Student: How does this 73-residue minibinder sit on its target, a histidine phosphatase family protein from Mammaliicoccus?

Target: MNDLCIKTLQSYLYVSIKPYITKYQTPLTYDSRLNERILSDLPIDNWLTELKMTFSDFNYRIHNGETSLEAQQRILEVFKSIPVNEHALIVTHENIMSLLLNHFDKQFGFDEWKALMNPDLYAIDEALQVKHITI

Starting design: QKEGSIRFLGVSPPRSAASPLVVPKNSDDDDGPVTVEADPVERDDRLYLDVLIDTKRGPRTVPLDLGPAPPRQ

Folding the sequences together gives this model.
Amino acid sequence: MNDLCIKTLQSYLYVSIKPYITKYQTPLTYDSRLNERILSDLPIDNWLTELKMTFSDFNYRIHNGETSLEAQQRILEVFKSIPVNEHALIVTHENIMSLLLNHFDKQFGFDEWKALMNPDLYAIDEALQVKHITI
Amino acid sequence: QKEGSIRFLGVSPPRSAASPLVVPKNSDDDDGPVTVEADPVERDDRLYLDVLIDTKRGPRTVPLDLGPAPPRQ
């Protein structure tokens, strides 16, 4: 039964597609570094204002939560783990996705996070350009 | 030399206590859980990744163009 119900992670990383695979199978890899950014380990009353501050100061910390820099670094590790010659579909969450996109496009900040839809789709192409893909 | 594009999908979990202290995003069409499947498919000498997104508004398929299809060997 564990083989059918293993969902220990809240985020997914779809495996890259190699050019010469004759049977296309898309393996699913779970990686906890794709989990949503932990803004605070304690309740906060004005969370939206606090979140906005974390886009203005990437070292800003709320209680024992993650700073934007820390969350950005862990998802960037996942991104860099993808072989250069492969494609990947990364299924993750809005705040940490915004931080990955911010690394490649510094204009992607609080307003861009707020405008994200569920679901939403972005691409980082081979030239490391961030592009919004309309669903 | 390699051809490659990196694609990704951002989804938000439902507003709940599923993630510790993740604040909800205010969205005018935010729905419940979203499931995602992805299938590679060749069309017109190109490789696509068909991303199937199943929302409460129904299934949607988004083709992502991955470039020229690999040679068959």

Tutor: All structures and binding effects here are computed, not measured. In the binder's first strand, F8 rests on target A123. A long loop reaches target E36, W47 and E94, while later strands cover target L89, P119 and L121. This design is our first reference, the best so far, against which mutations are judged.

Student: Would F8L tighten or loosen the grip on the target?

Tutor: Tighten it greatly, by prediction. The pose shifts, and binder L8 nestles among target I90, M97, L100, L101 and I124, pairing its backbone with target Y122. The smaller leucine probably fits this hydrophobic pocket better than a rigid ring. This becomes the reference.

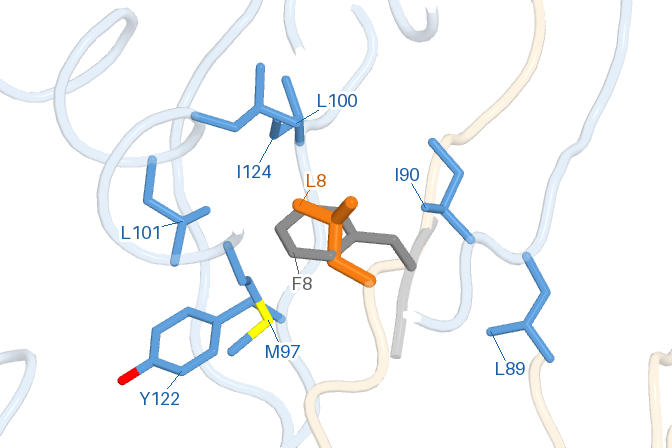
F8L, with the old side chain gray, the new one orange, and target residues including I90, M97 and L100 blue. In every panel, a dashed line is a polar contact in that particular model; the description keeps to bonds found in a majority of the models.

Student: Is L9R expected to increase affinity?

Tutor: No; a large decrease is expected. Binder L9 pairs its backbone with target I90 and T92 and lies against V91 and L121. Arginine keeps none of this and the pose shifts, plausibly because burying a charge there is costly.

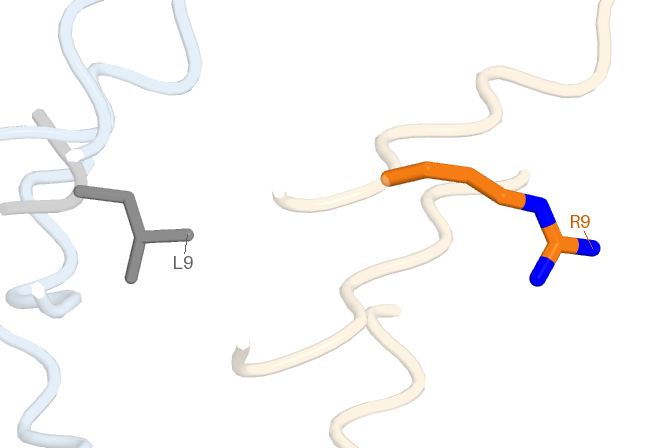
L9R, with the old binder laid onto the new pose.

Student: Classify the effect of G4H+R7Y on binding as increased, decreased or unchanged.

Tutor: Increased, in the prediction, and both carry forward. Binder H4, just before the first strand, lies along target N85, E86 and H87, where glycine offered no side chain. Binder Y7 keeps arginine's backbone pairing and adds target L89 and I133, nonpolar partners suited to a ring. This round cannot divide the credit.

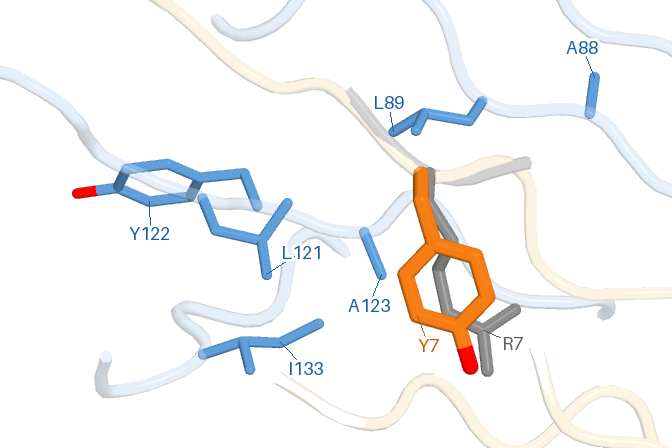
R7Y beside target L89, A123 and I133.

Student: Should H4T keep, gain or lose binding?

Tutor: It is expected to keep it. Threonine covers the same target N85, E86 and H87 and adds a backbone bond to target E126, though binder K2 loses contacts. The reference retains histidine.

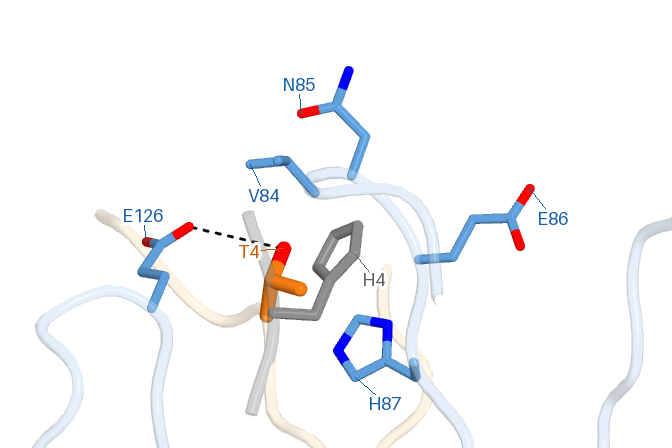
H4T beside target N85, E86, H87 and E126.

Student: Would Y7P+L21Q tighten or loosen the grip?

Tutor: Loosen it sharply, the prediction says. Binder P7 only grazes target A88 and I90, and the pose shifts. Proline lacks the amide hydrogen needed for strand pairing, making it the likelier cause, especially as binder Q21 in the long loop gains backbone bonds to target L39 and S40.

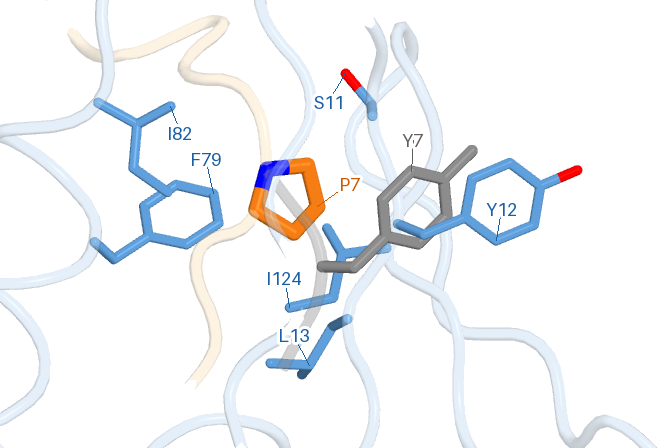
Y7P, with the old binder laid onto the new pose, near target Y12, F79 and I124.

Student: Is L8E+R57H+P70A expected to increase affinity?

Tutor: No; a decrease is expected. Binder E8 keeps its backbone pairing but loses target I90 and brings a carboxylate into the hydrophobic pocket. That is the probable cost, since binder positions 57 and 70 hardly meet the target before or after.

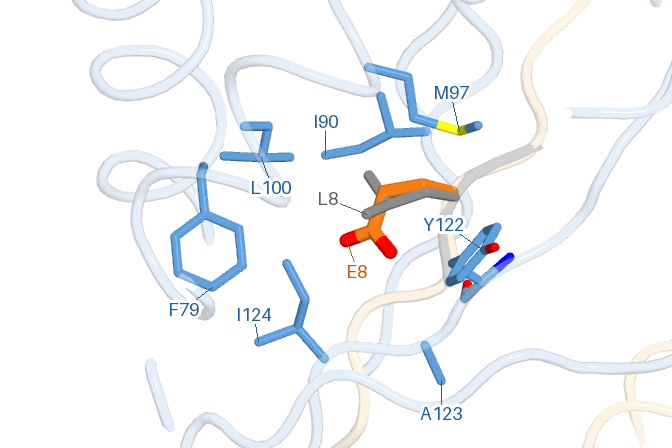
L8E among target I90, M97, L100 and I124.

Student: How would you classify the effect of S5I+T35Y?

Tutor: Predicted binding is decreased. Binder I5 engages target H87 and A88, where serine made only glancing contacts, and binder Y35 in the second strand adds a hydrogen bond to target S16. Binder K2 loses its hold on target F79 and I82, but that also happens with H4T, so the contacts leave the decline unexplained.

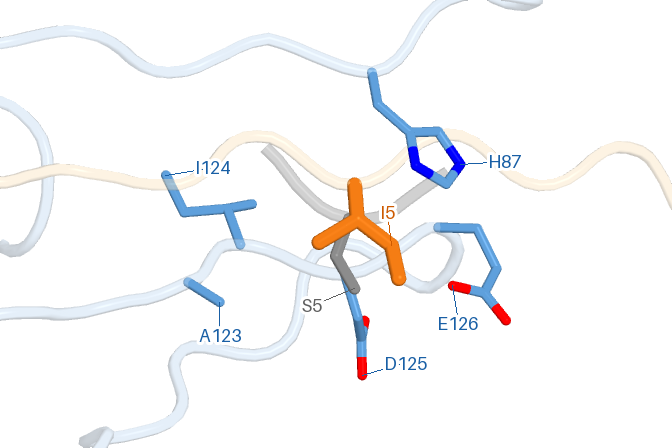
S5I near target H87, D125 and E126.

Student: Is E3R+K25P+D39E likely to keep, gain or lose binding?

Tutor: It is predicted to gain, and becomes the reference. Binder R3 keeps target V84, picks up F79 and hydrogen-bonds to the I82 backbone. Binder P25 gives up most of lysine's contacts, and E39 loses aspartate's salt bridge to target K18, but binder V23 gains backbone pairing with target R37. The loop may settle better, though no mutation can be credited alone.

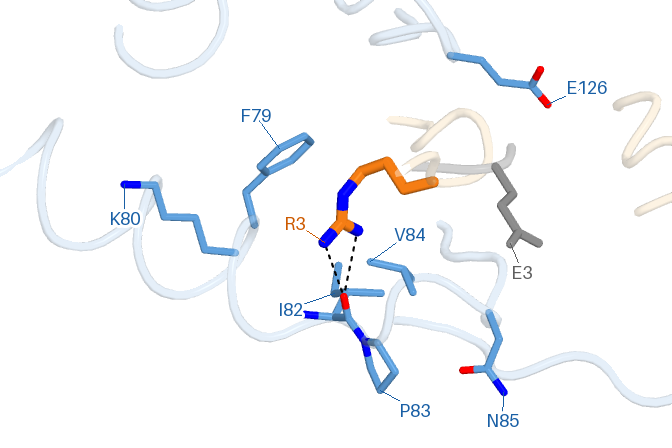
E3R beside target F79, I82 and V84.

Student: Would I6L+P71S tighten or loosen the grip?

Tutor: Neither, by prediction, so the reference stands. Like isoleucine, binder L6 touches target F79, A88 and I90 and pairs with I124, suggesting that either aliphatic shape fits. Binder S71, in the tail, merely brushes target Y20.

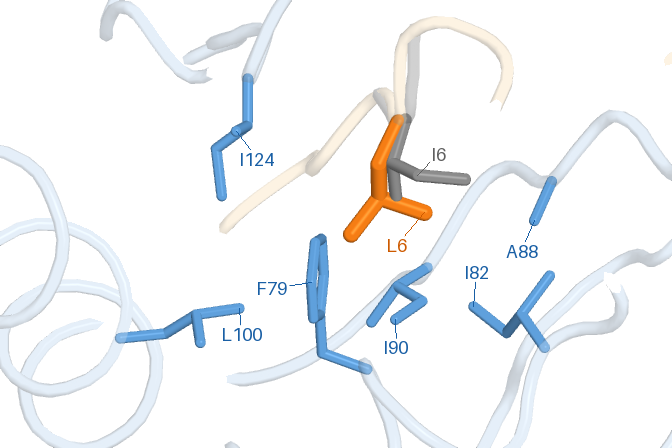
I6L among target F79, A88 and I90.

Student: Is H4Y+V11Q expected to increase affinity?

Tutor: No; no change is expected. Binder Y4 covers the same target loop as histidine. Binder Q11, ending the first strand, keeps backbone bonds to target T92 and H93 and adds one to E94, so this position seems to work mainly through its backbone.

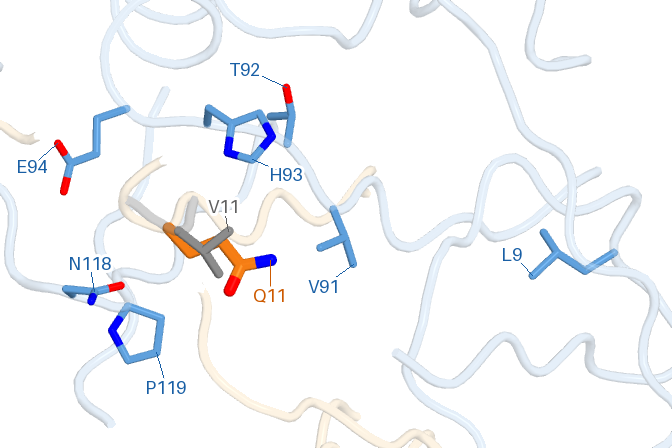
V11Q beside target T92, H93 and E94.

Student: Classify R57E: is binding increased, decreased or unchanged?

Tutor: Unchanged, as computed. Binder R57 hydrogen-bonds from a loop to the backbone of target N118, while glutamate makes no lasting contact. That bond apparently contributes little.

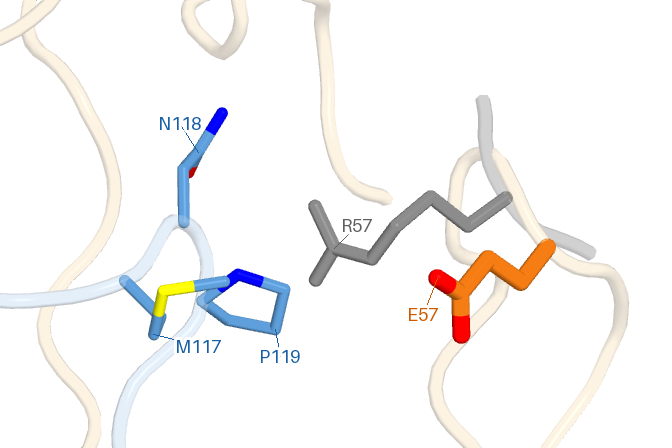
R57E near target M117, N118 and P119.

Student: Should L49S+V62A+L64M keep, gain or lose binding?

Tutor: It is expected to lose a great deal. In the binder's third and fourth strands, L49 covers target L89, V62 meets target I135, and L64 skims target L121 and I133. All three replacements disengage and the pose shifts. This hydrophobic layer probably braces the binder, although the individual contributions are unresolved.

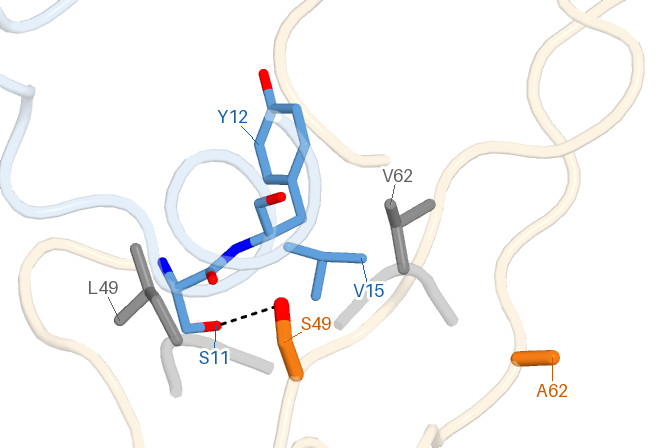
L49S and V62A, with the old binder laid onto the new pose, near target S11, Y12 and V15.

Student: Would L9F+G10I+Q73K tighten or loosen the grip?

Tutor: Loosen it greatly, in the prediction. Binder F9 keeps leucine's partners, and position 73 stays free. Binder I10 puts a branched side chain against target H93, E94, M97 and Y122, where glycine had none, while binder P13 loses target E36 and H93. The added contacts may reflect crowding, to which phenylalanine could contribute.

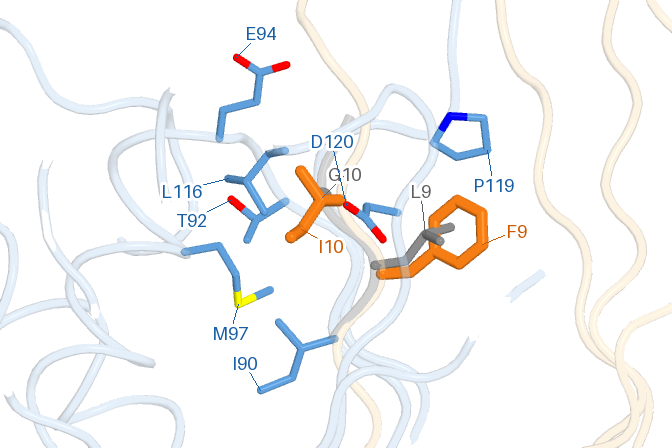
L9F and G10I among target I90, E94, M97 and D120.

Student: Is Y7R+L9R+V23I expected to increase affinity?

Tutor: No; a large decrease is expected. Both arginines lose the strand's pairing and packing, and the pose shifts, echoing L9R alone. Binder I23 also gives up valine's backbone bond to target R37 and its contacts with target L39 and L51.

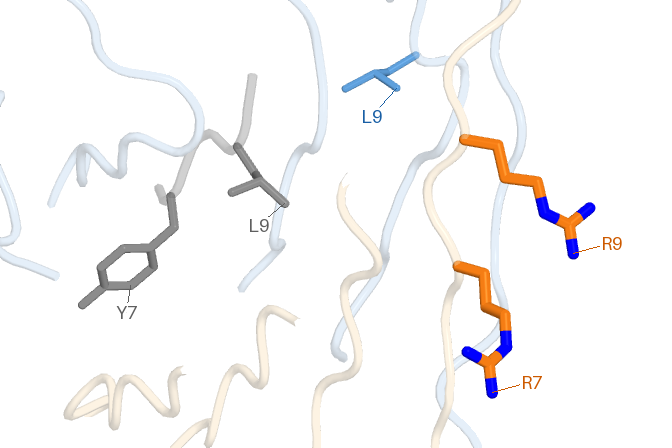
L9R and Y7R, with the old binder laid onto the new pose, near target L9.

Student: How would you classify H4L+L66P?

Tutor: Modelled binding is decreased. Binder L4 keeps histidine's partners. Binder P66 trades leucine's packing against target H87 for a backbone hydrogen bond. Since position 4 has tolerated other residues, proline disturbing the fourth strand is the likelier explanation.

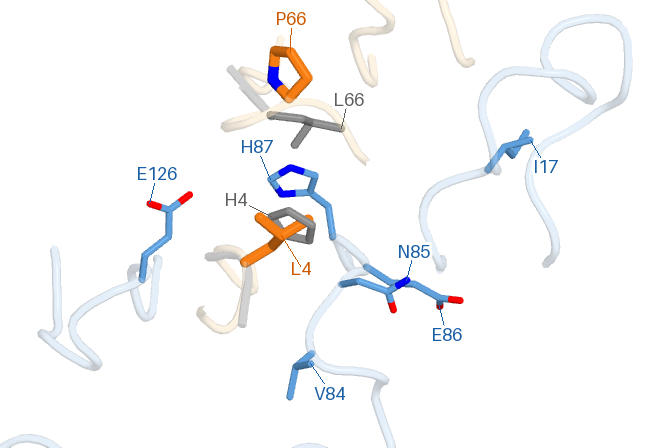
H4L and L66P around target N85, E86 and H87.

Student: Is A18L+L21Q+Q73R likely to keep, gain or lose binding?

Tutor: It is predicted to lose binding. Binder positions 18 and 73 have no stable contact either way. Binder Q21 touches target S40 and P43 but loses the backbone pairing with target L39 and S40, and binder N26 leaves target E94. The loop may be displaced, though glutamine formed that pairing in the Y7P+L21Q round, so the cause is uncertain.

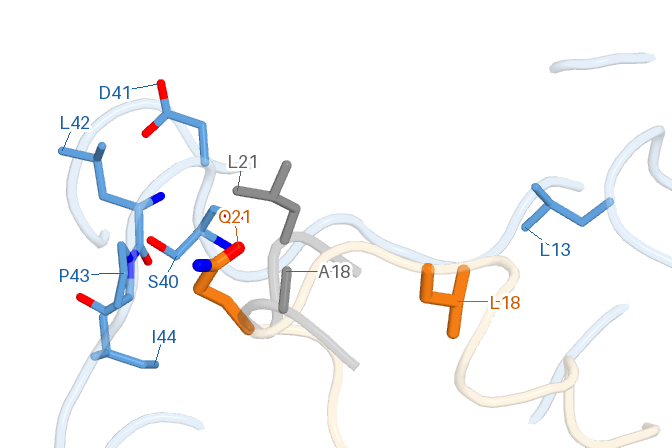
L21Q and A18L near target S40, D41 and P43.

Student: Would R3W+L21V tighten or loosen the grip?

Tutor: Neither is expected. Binder V21 preserves the pairing with target L39 and S40. Binder W3 lies on target V84 and N85, while binder K2 takes over arginine's contacts with target F79 and I82, perhaps compensating.

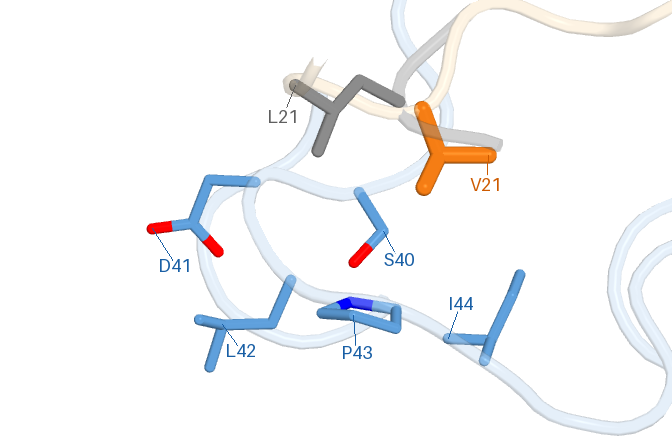
L21V beside target S40, L42 and P43.

Student: Is H4N expected to increase affinity?

Tutor: No; no change is expected. Asparagine keeps histidine's packing and adds hydrogen bonds to target V84, N85 and H87. These may simply replace bonds to water, bringing little net benefit.

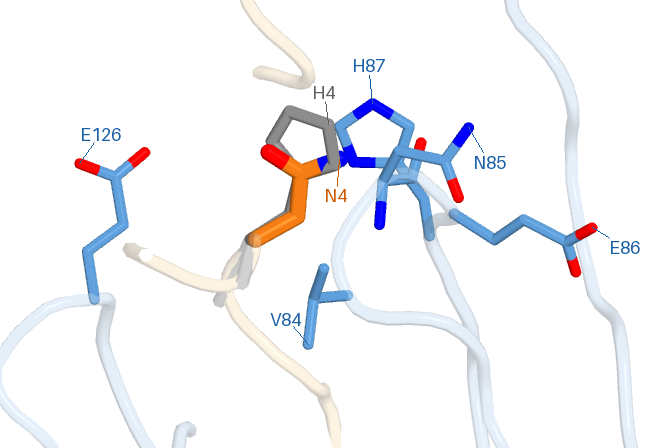
H4N beside target V84, N85 and H87.

Student: Classify the effect of P24F+T35F on binding.

Tutor: Decreased, by prediction. Binder P24 rests on target W47, which phenylalanine only skims. Binder F35 gains target Y14, but binder L9 and P13 lose contacts. Proline may help shape the loop; however, both rounds with an aromatic residue at position 35 fare worse, so either mutation could be responsible.

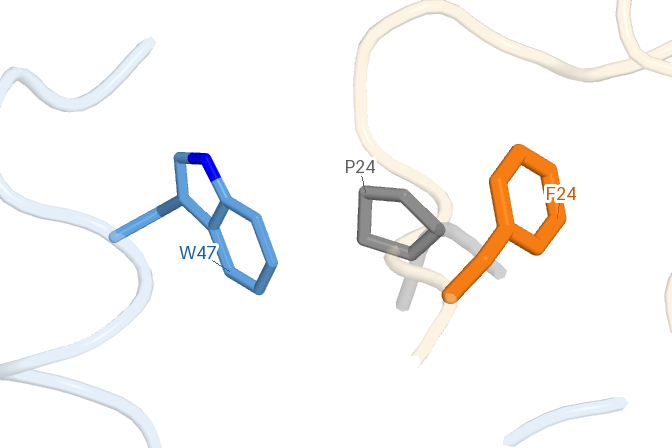
P24F beside target W47.

Student: Which design ranks best overall?

Tutor: The one carrying E3R+G4H+R7Y+F8L+K25P+D39E. It is predicted to bind far better than the start, with a confidently modelled interface.

Its sequence: QKRHSIYLLGVSPPRSAASPLVVPPNSDDDDGPVTVEAEPVERDDRLYLDVLIDTKRGPRTVPLDLGPAPPRQ

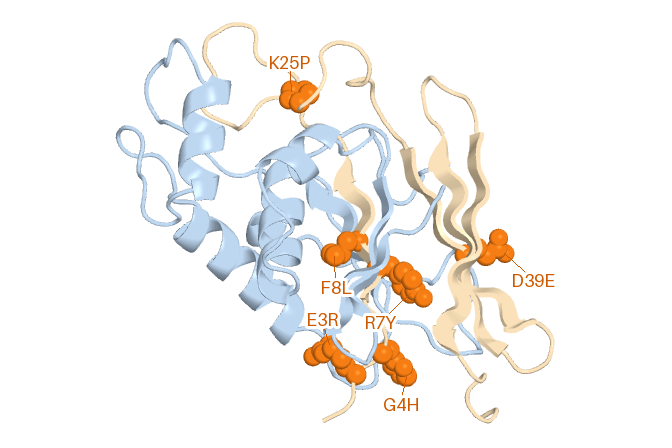
The final complex, with the target pale blue, the binder pale orange and side chains that differ from the start as orange spheres.

Student: What does this target want from a binder?

Tutor: The predictions favor a strand, binder residues 6 to 11, whose backbone pairs with target A88 to T92 on one side and D120 to I124 on the other. On that strand they favor isoleucine or leucine at 6, tyrosine at 7, leucine at 8 and 9, and glycine at 10. Leucine at 8, in the pocket around target M97 and L100, is the only gain traced to a single mutation.

They also favor hydrophobic support from binder L49, V62 and L66, and a loop whose positions 21 and 23 pair with target R37 to S40, with binder P24 against target W47. Binder positions 3, 4, 11 and 57 appear more forgiving.

They argue against charge at binder positions 8 and 9 and, on evidence from combined mutations, against proline in the contacting strands, extra bulk at 9 and 10, aromatic residues at 35, and trimming the hydrophobic support.